Editing a nanobody against the transcriptional repressor SdpR

The target is the bacterial transcriptional repressor SdpR: MDESTLMRIAKAIADPTRFAILKAIASREEISCGQLAELFPIAQATVSHHLNVLMNAGLVEMRKQGQHHYFRLQRKAVRLFGEWLLRSLAAEAPDTQATSAHVSRENIPSEGG

The starting nanobody, numbered sequentially along its chain, is: DVQLQESGGGSVQAGGSLTLSCTASGLTLFVILMGWYRQAPGKERELIATITAKGSAEYKDSVQGRFIITRDNTGDNTKSTVTLQMNRLKPEDTAVYYCNTYDILLTRNTWGQGTRVTVSS

Folding the sequences together gives this model.
């Protein structure tokens, strides 16, 4: 997975409404735009916009059956992004070399609550 | 946070009707489902009816055709009243009934305090 794809995924999930739609898609094998629009108090055109962004990021795949469009989560893409995120941000800090240049102090891990 | 207030429980003879009401406040667009669960003595809590923001309802088979769930939202969708009309009640419907909301963004259920329904033969 290249850098531009990773950044598109990050941008795609940063919107709370779009992330909630992605979670609704993930909760089923497949779901239609109409079914998604029934879950949320938002217009179907707004749902369609979010679906396009998710598809452009490679998080959602569309399958056409007749006049119906069905959407499913691309679970491999989610797994690869999550692995990249953990590798990038959850690695141990390389503070032993920095500590040798300064008086010892506590490491400052980002332990968010 | 979502706040739930339930009302409408009580005792009725078999064949009778009751209406349960649940007023929810603090709703967001992420609260995609409201519904009713029930728990009979010695049994697990079971889902009996759900309703979406747009009013699509689903029912457990054992109550289908007897129970009707409806939902009335405020214009800004921060408050909602969900009603369960229970008809042709049977002794097997005796349970504590719980209103429920599901927030998909937070993966969070919110529960009412429980409303006792007793159906005597």

Every structure and binding effect here is predicted by computation, not measured.

Problem: Is p.Leu33Tyr an upgrade on the starting design?

Solution: Yes, a predicted upgrade, and it becomes the parent, the design to beat. The binder's Leu33, in CDR1, has no steady contact with SdpR. Tyrosine rests against the target's Leu39 and hydrogen-bonds to its Arg28, so a longer side chain with a polar tip probably bridges a gap. Elsewhere, the binder's Lys54 gains a backbone-to-backbone hydrogen bond with SdpR's Glu38, and its Leu105 meets SdpR's Pro16.

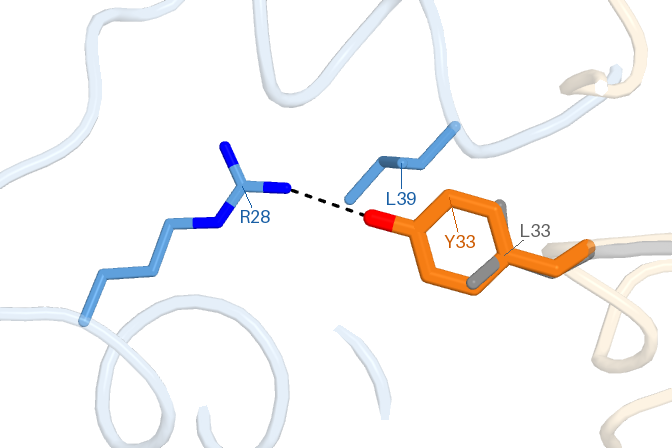
The p.Leu33Tyr edit, with the old side chain in gray, the new one in orange and the target's Arg28 and Leu39 in blue. Only one of the repeated predictions is pictured each time, with dashes for its possible hydrogen bonds; some don't hold up in repeat predictions, and the text doesn't count them.

Problem: Does p.Ile32Phe + p.Leu105Tyr leave affinity intact?

Solution: No, predicted affinity drops sharply. In the parent, CDR1's Ile32 sits against the target's Leu39 and Phe40, while CDR3's Leu105 touches the target's Pro16 and hydrogen-bonds through its backbone to Lys23. The variant has no reliable docked structure. Either aromatic ring might crowd the interface, but the two effects cannot be separated.

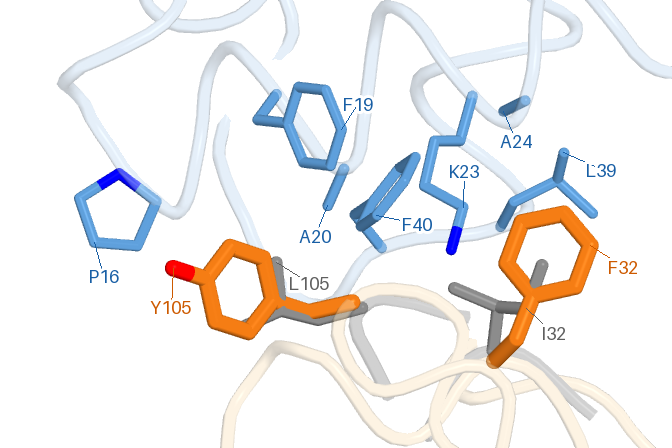
The p.Ile32Phe + p.Leu105Tyr edits with SdpR's Pro16, Phe19, Ala20, Lys23, Ala24, Leu39 and Phe40.

Problem: Is the p.Phe30Ser + p.Ser56Asp version a better binder than the parent?

Solution: No, it is predicted to be far poorer, and its placement is uncertain. CDR1's Phe30 covers Pro16, Thr17 and Ala20 on a target helix, and CDR2's Ser56 lies against the target's Glu38, with a backbone hydrogen bond to it. Serine gives up the ring's nonpolar surface, while aspartate brings negative charge near a glutamate. Either could be responsible.

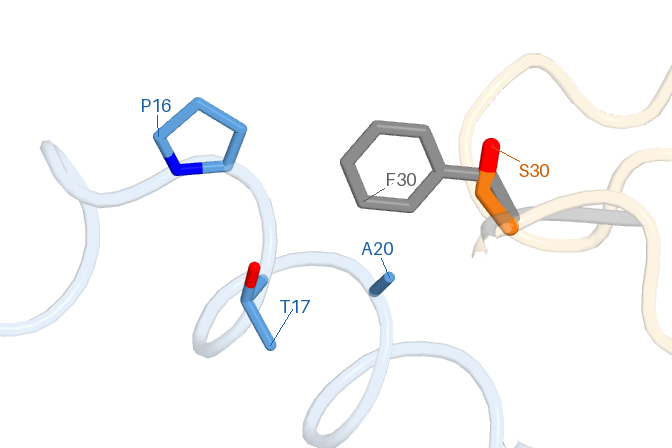
The p.Phe30Ser edit laid onto the parent's pose, near SdpR's Pro16, Thr17 and Ala20.

Problem: Should p.Ile32Leu + p.Ile104Gln bind worse than the parent?

Solution: Yes, it is expected to bind much worse, with no trustworthy model of the complex. CDR3's Ile104 nestles among the target's Ala20, Lys23, Ala24 and Phe40, a largely nonpolar patch that may suit glutamine's amide poorly. Leucine also reshapes the side chain facing the target's Leu39 and Phe40, so glutamine cannot take all the blame.

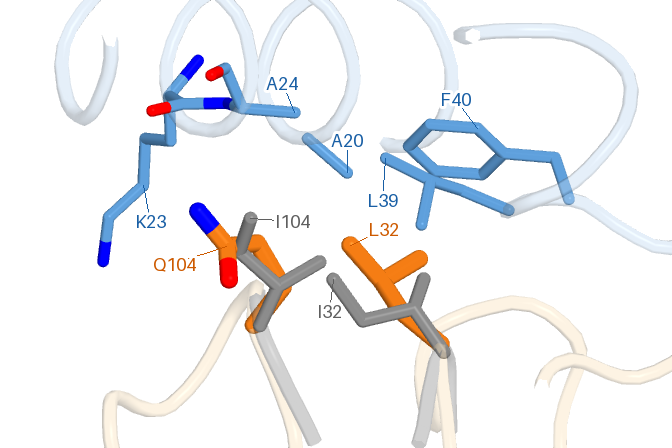
The p.Ile32Leu + p.Ile104Gln edits with SdpR's Ala20, Lys23, Ala24, Leu39 and Phe40.

Problem: Would p.Ile32Trp + p.Tyr33Trp be preferred over the parent?

Solution: No, the prediction strongly favors the parent, and the variant finds no convincing fit. The binder's Ile32 and Tyr33 both lean on the target's Leu39, where two adjacent tryptophans may be too bulky. The pair also removes the tyrosine hydroxyl, the likely partner of the target's Arg28.

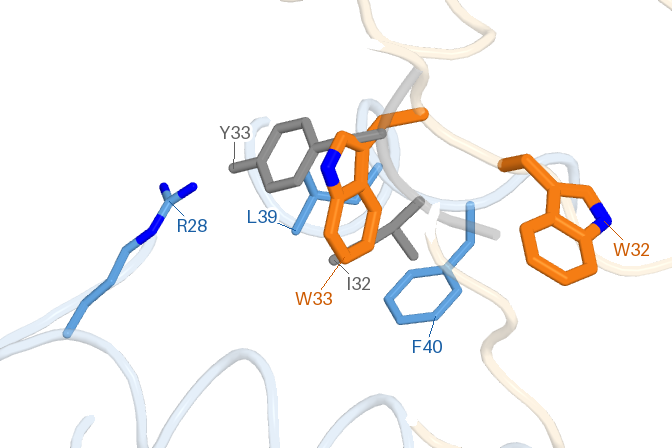
The p.Ile32Trp + p.Tyr33Trp edits laid onto the parent's pose, near SdpR's Arg28, Leu39 and Phe40.

Problem: Is p.Phe30Tyr an upgrade?

Solution: No, more of a predicted sidegrade, so the parent stays. Tyrosine keeps phenylalanine's contacts with the target's Pro16, Thr17 and Ala20 and adds a hydrogen bond to Thr17. The ring seems to do the work, perhaps because the new bond merely replaces one to water.

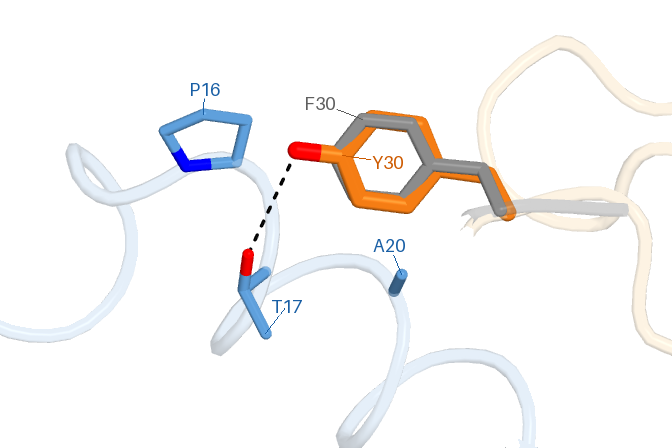
The p.Phe30Tyr edit with SdpR's Pro16, Thr17 and Ala20.

Problem: Does affinity stay intact with p.Tyr33Asp + p.Gly55Pro?

Solution: No, computed affinity falls steeply, and the docking becomes unreliable. Aspartate could in principle pair with the target's Arg28, but it lacks tyrosine's reach and the ring that meets Leu39. CDR2's Gly55 only grazes the target's Glu38, yet proline restricts the backbone and could distort that loop. Neither explanation is tested alone.

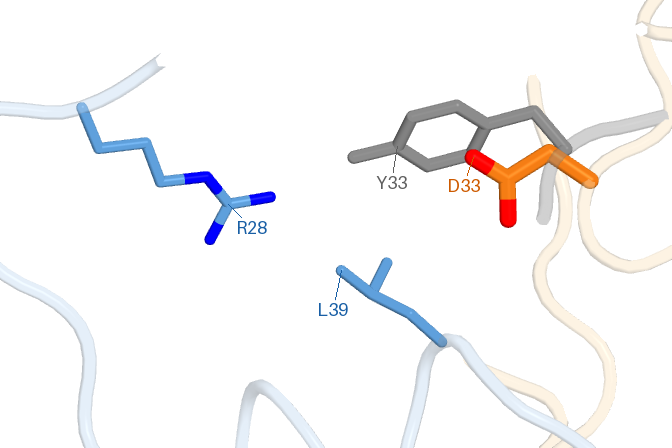
The p.Tyr33Asp edit laid onto the parent's pose, near SdpR's Arg28 and Leu39.

Problem: Does p.Leu105Asn make a better binder than the parent?

Solution: No, the predicted binder is much poorer and has no well-defined position on SdpR. Asparagine is close to leucine in size and could still offer a backbone hydrogen bond to the target's Lys23. The loss therefore probably reflects a polar amide replacing a greasy side chain against the helix carrying the target's Pro16.

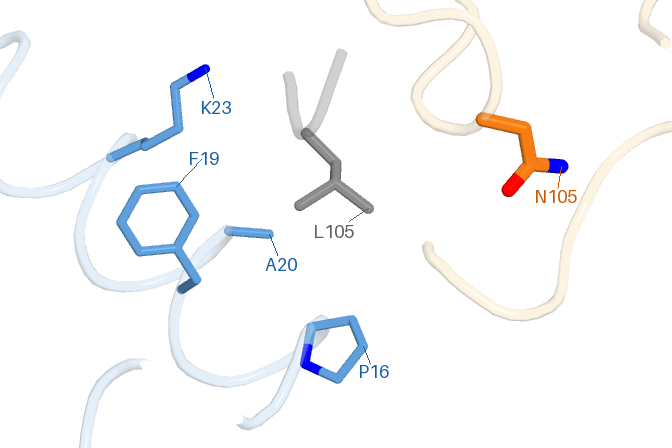
The p.Leu105Asn edit laid onto the parent's pose, near SdpR's Pro16, Phe19, Ala20 and Lys23.

Problem: Should we expect p.Leu29Tyr + p.Ser56Gly to bind worse than the parent?

Solution: Yes, it is predicted to bind worse. CDR1's Leu29 touches the target's Pro41; tyrosine keeps that contact, reaches Ile42 and hydrogen-bonds to Thr17. However, Gly56 loses serine's hold on the target's Glu38, and the binder's Lys54 loses hydrogen bonds to the backbone of the target's Glu38 and Phe40. A looser CDR2 may outweigh the gains in CDR1, though the edits are not separated.

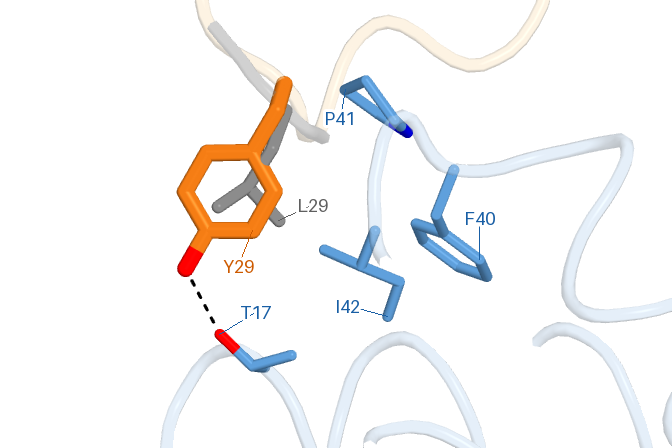
The p.Leu29Tyr edit with SdpR's Thr17, Phe40, Pro41 and Ile42.

Problem: Would p.Ser56Tyr be preferred for engaging the target?

Solution: No, the parent is predicted to bind far better. Serine fits against the target's Glu38 and makes a backbone hydrogen bond to it, whereas tyrosine hardly reaches it. The binder's Lys54 again loses its backbone bond to Glu38. Taken with the glycine variant, this suggests that serine's small, polar side chain helps seat CDR2.

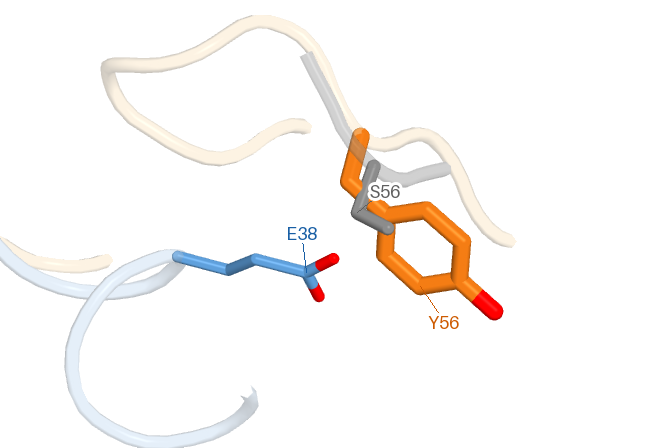
The p.Ser56Tyr edit with SdpR's Glu38.

Problem: Is p.Leu29Phe + p.Phe30Arg an upgrade?

Solution: No, a large predicted downgrade, without a dependable binding mode. Phenylalanine enlarges the side chain beside the target's Pro41, while arginine replaces the ring over Pro16, Thr17 and Ala20 with a flexible, charged group. That mostly nonpolar patch seems a poor home for a charge, although either edit may contribute.

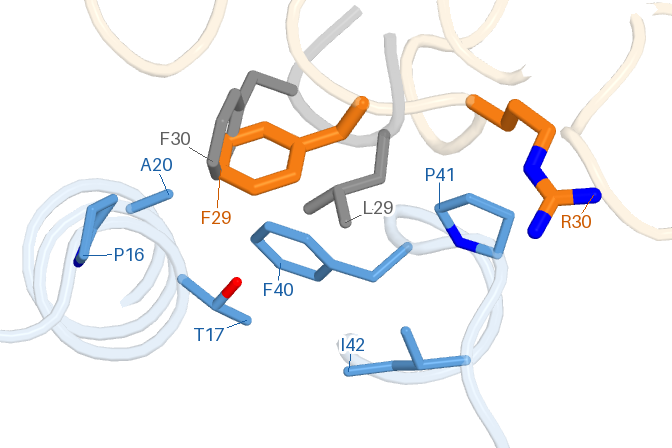
The p.Leu29Phe + p.Phe30Arg edits with SdpR's Pro16, Thr17, Ala20, Phe40, Pro41 and Ile42.

Problem: Does p.Ile32Gly + p.Ala53Tyr leave affinity intact?

Solution: Predicted affinity actually increases, and both edits enter the parent. Gly32 gives up nearly all of isoleucine's contact with the target's Leu39 and Phe40. In CDR2, where Ala53 touches only the target's Pro41, tyrosine spans Leu39, Phe40 and Pro41 and adds a backbone-to-backbone hydrogen bond with Glu38. Glycine plausibly makes room for the ring, so the credit belongs to the pair.

The neighbors adjust too. The binder's Phe30, Lys54 and Ile104 gain contact with the target's Phe40, Ala37 and Leu39, respectively, while its Leu105 leaves Pro16.

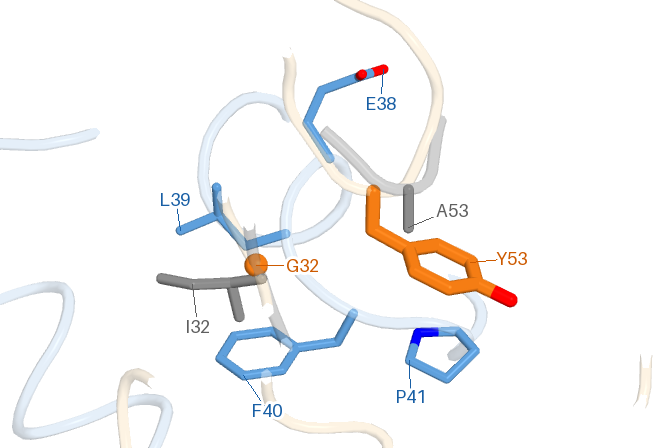
The p.Ile32Gly + p.Ala53Tyr edits with SdpR's Glu38, Leu39, Phe40 and Pro41.

Problem: Is the p.Ile104Val version a better binder than the new parent?

Solution: No, it is predicted to be poorer. Valine still touches the target's Ala24 and Phe40, but loses isoleucine's contacts with Ala20 and Leu39 and its backbone hydrogen bond to Lys23. Being one carbon shorter apparently leaves this nonpolar patch underfilled.

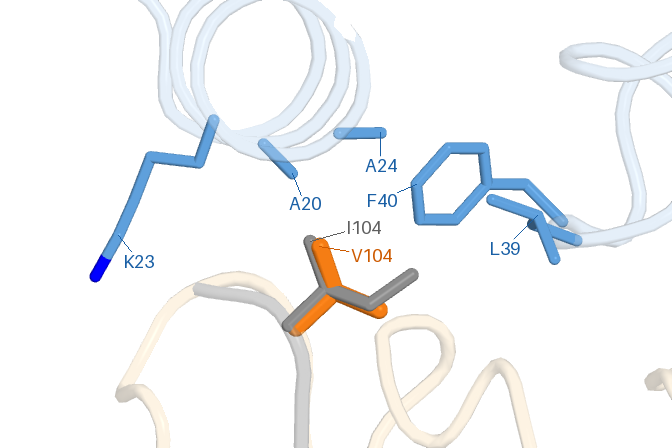
The p.Ile104Val edit with SdpR's Ala20, Lys23, Ala24, Leu39 and Phe40.

Problem: Should p.Tyr53Glu bind worse than the parent?

Solution: Yes, far worse in the prediction, which cannot place the variant with confidence. Glutamate removes the ring covering the target's Leu39, Phe40 and Pro41 and brings a negative charge close to Glu38. Lost packing and repulsion are both plausible causes.

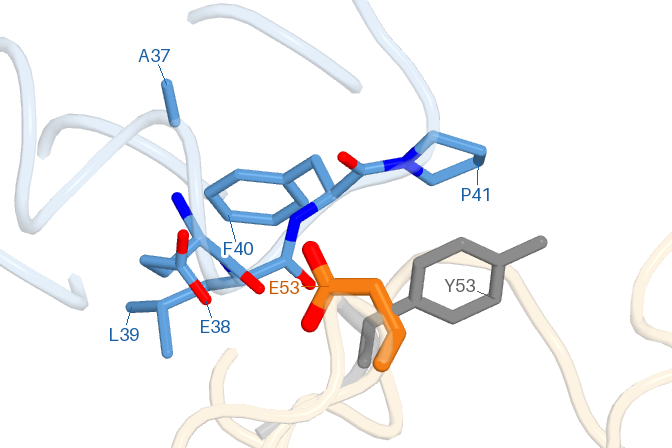
The p.Tyr53Glu edit laid onto the parent's pose, near SdpR's Ala37, Glu38, Leu39, Phe40 and Pro41.

Problem: Would p.Phe30Ile be preferred over the parent?

Solution: No, the parent has a large predicted advantage. Isoleucine touches the target's Phe40 and Pro41 but abandons Pro16, Thr17 and Ala20, and the binder's Lys54 slips off the target's Ala37. Since tyrosine is tolerated here, the position seems to need an aromatic ring's reach as well as nonpolar character.

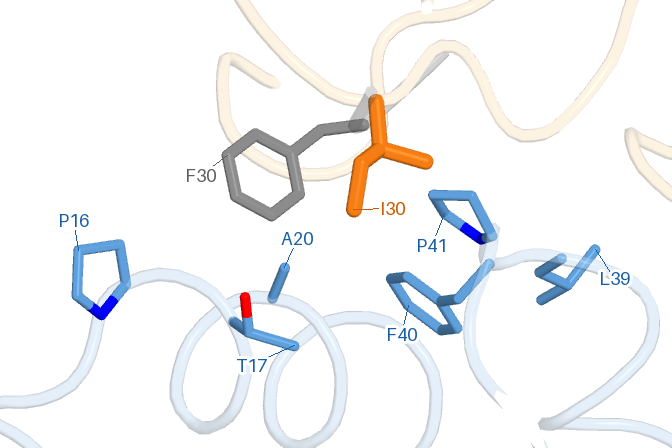
The p.Phe30Ile edit with SdpR's Pro16, Thr17, Ala20, Leu39, Phe40 and Pro41.

Problem: Is p.Thr107Ile an upgrade?

Solution: No, a steep predicted downgrade. CDR3's Thr107 hydrogen-bonds to the target's Lys23, whereas isoleucine, lacking a hydroxyl, can only lean against it. The binder's Lys54 also loses contact with the target's Ala37. The lysine's charged tip probably needs a polar partner here.

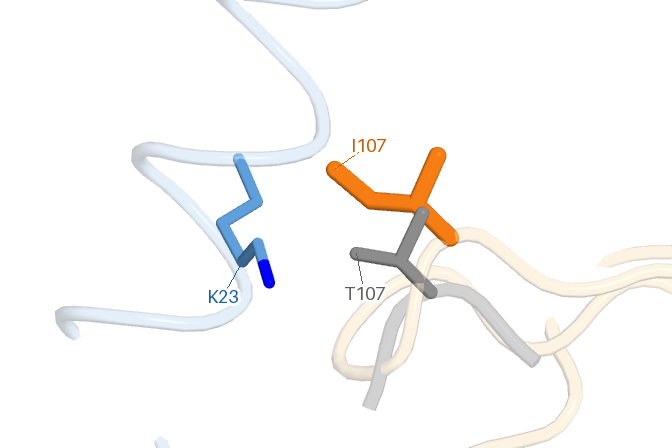
The p.Thr107Ile edit with SdpR's Lys23.

Problem: Does p.Leu29Lys + p.Leu106Trp leave affinity intact?

Solution: Predicted affinity in fact rises, and both edits are kept. Lys29 rests on the target's Pro41 just as leucine does, and CDR3's Trp106, like the leucine it replaces, only brushes the target's Lys23. The contacts do not explain the gain, and neither edit can be credited alone.

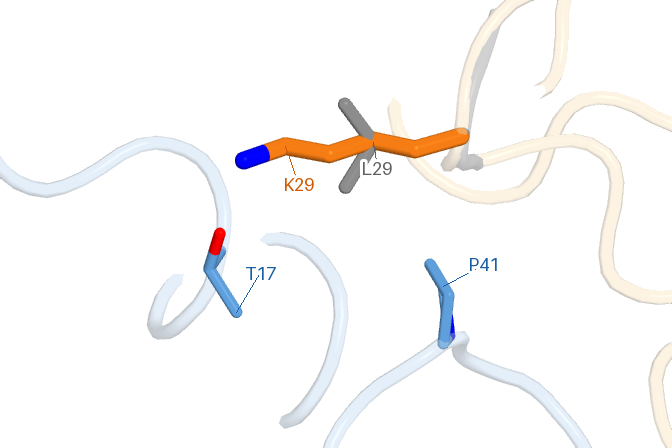
The p.Leu29Lys edit with SdpR's Thr17 and Pro41.

The best design overall carries p.Leu29Lys + p.Ile32Gly + p.Leu33Tyr + p.Ala53Tyr + p.Leu106Trp. It has a confidently modelled interface and is predicted to bind far better than the start. Its sequence is: DVQLQESGGGSVQAGGSLTLSCTASGLTKFVGYMGWYRQAPGKERELIATITYKGSAEYKDSVQGRFIITRDNTGDNTKSTVTLQMNRLKPEDTAVYYCNTYDILWTRNTWGQGTRVTVSS

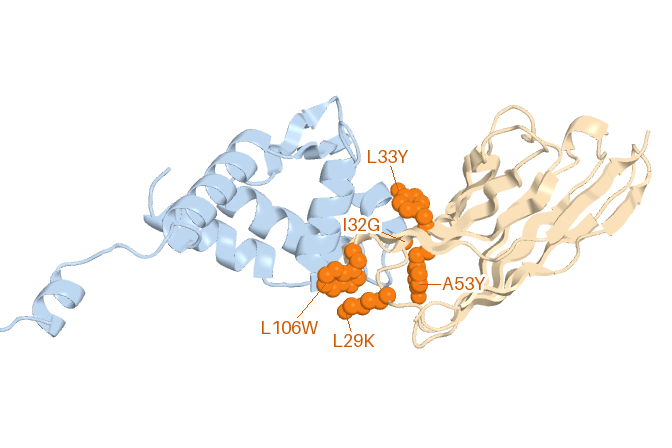
The final complex, with SdpR in pale blue, the binder in pale orange and the side chains that differ from the start as orange spheres.

So what does SdpR want? The predictions favor a binder that covers its nonpolar surface with well-fitted side chains. That means phenylalanine or tyrosine at binder position 30, over the target's Pro16, Thr17 and Ala20, and tyrosine at 53, paired with glycine at 32, over Leu39, Phe40 and Pro41. Tyrosine at 33 also meets the target's Leu39, though its bond to Arg28 is absent from the final model. In CDR3, the predictions favor isoleucine at 104, between the target's Ala20, Ala24 and Phe40, and leucine at 105, finally resting on Phe19 and Ala20.

Polar contacts complete the fit. The binder's Thr52, Tyr53, Lys54 and Ser56 all hydrogen-bond to the target's Glu38, often through backbone atoms, and its Thr107 and the backbone of Leu105 hold the target's Lys23. Lys29 and Trp106 are favored together, for unclear reasons.

The predictions argue against losing the ring at binder position 30, shortening 104, or placing a polar amide at 105, an acid at 53, a bulky ring at 56 or a nonpolar side chain at 107. Large residues at 32 also look risky, though they appear only alongside other edits.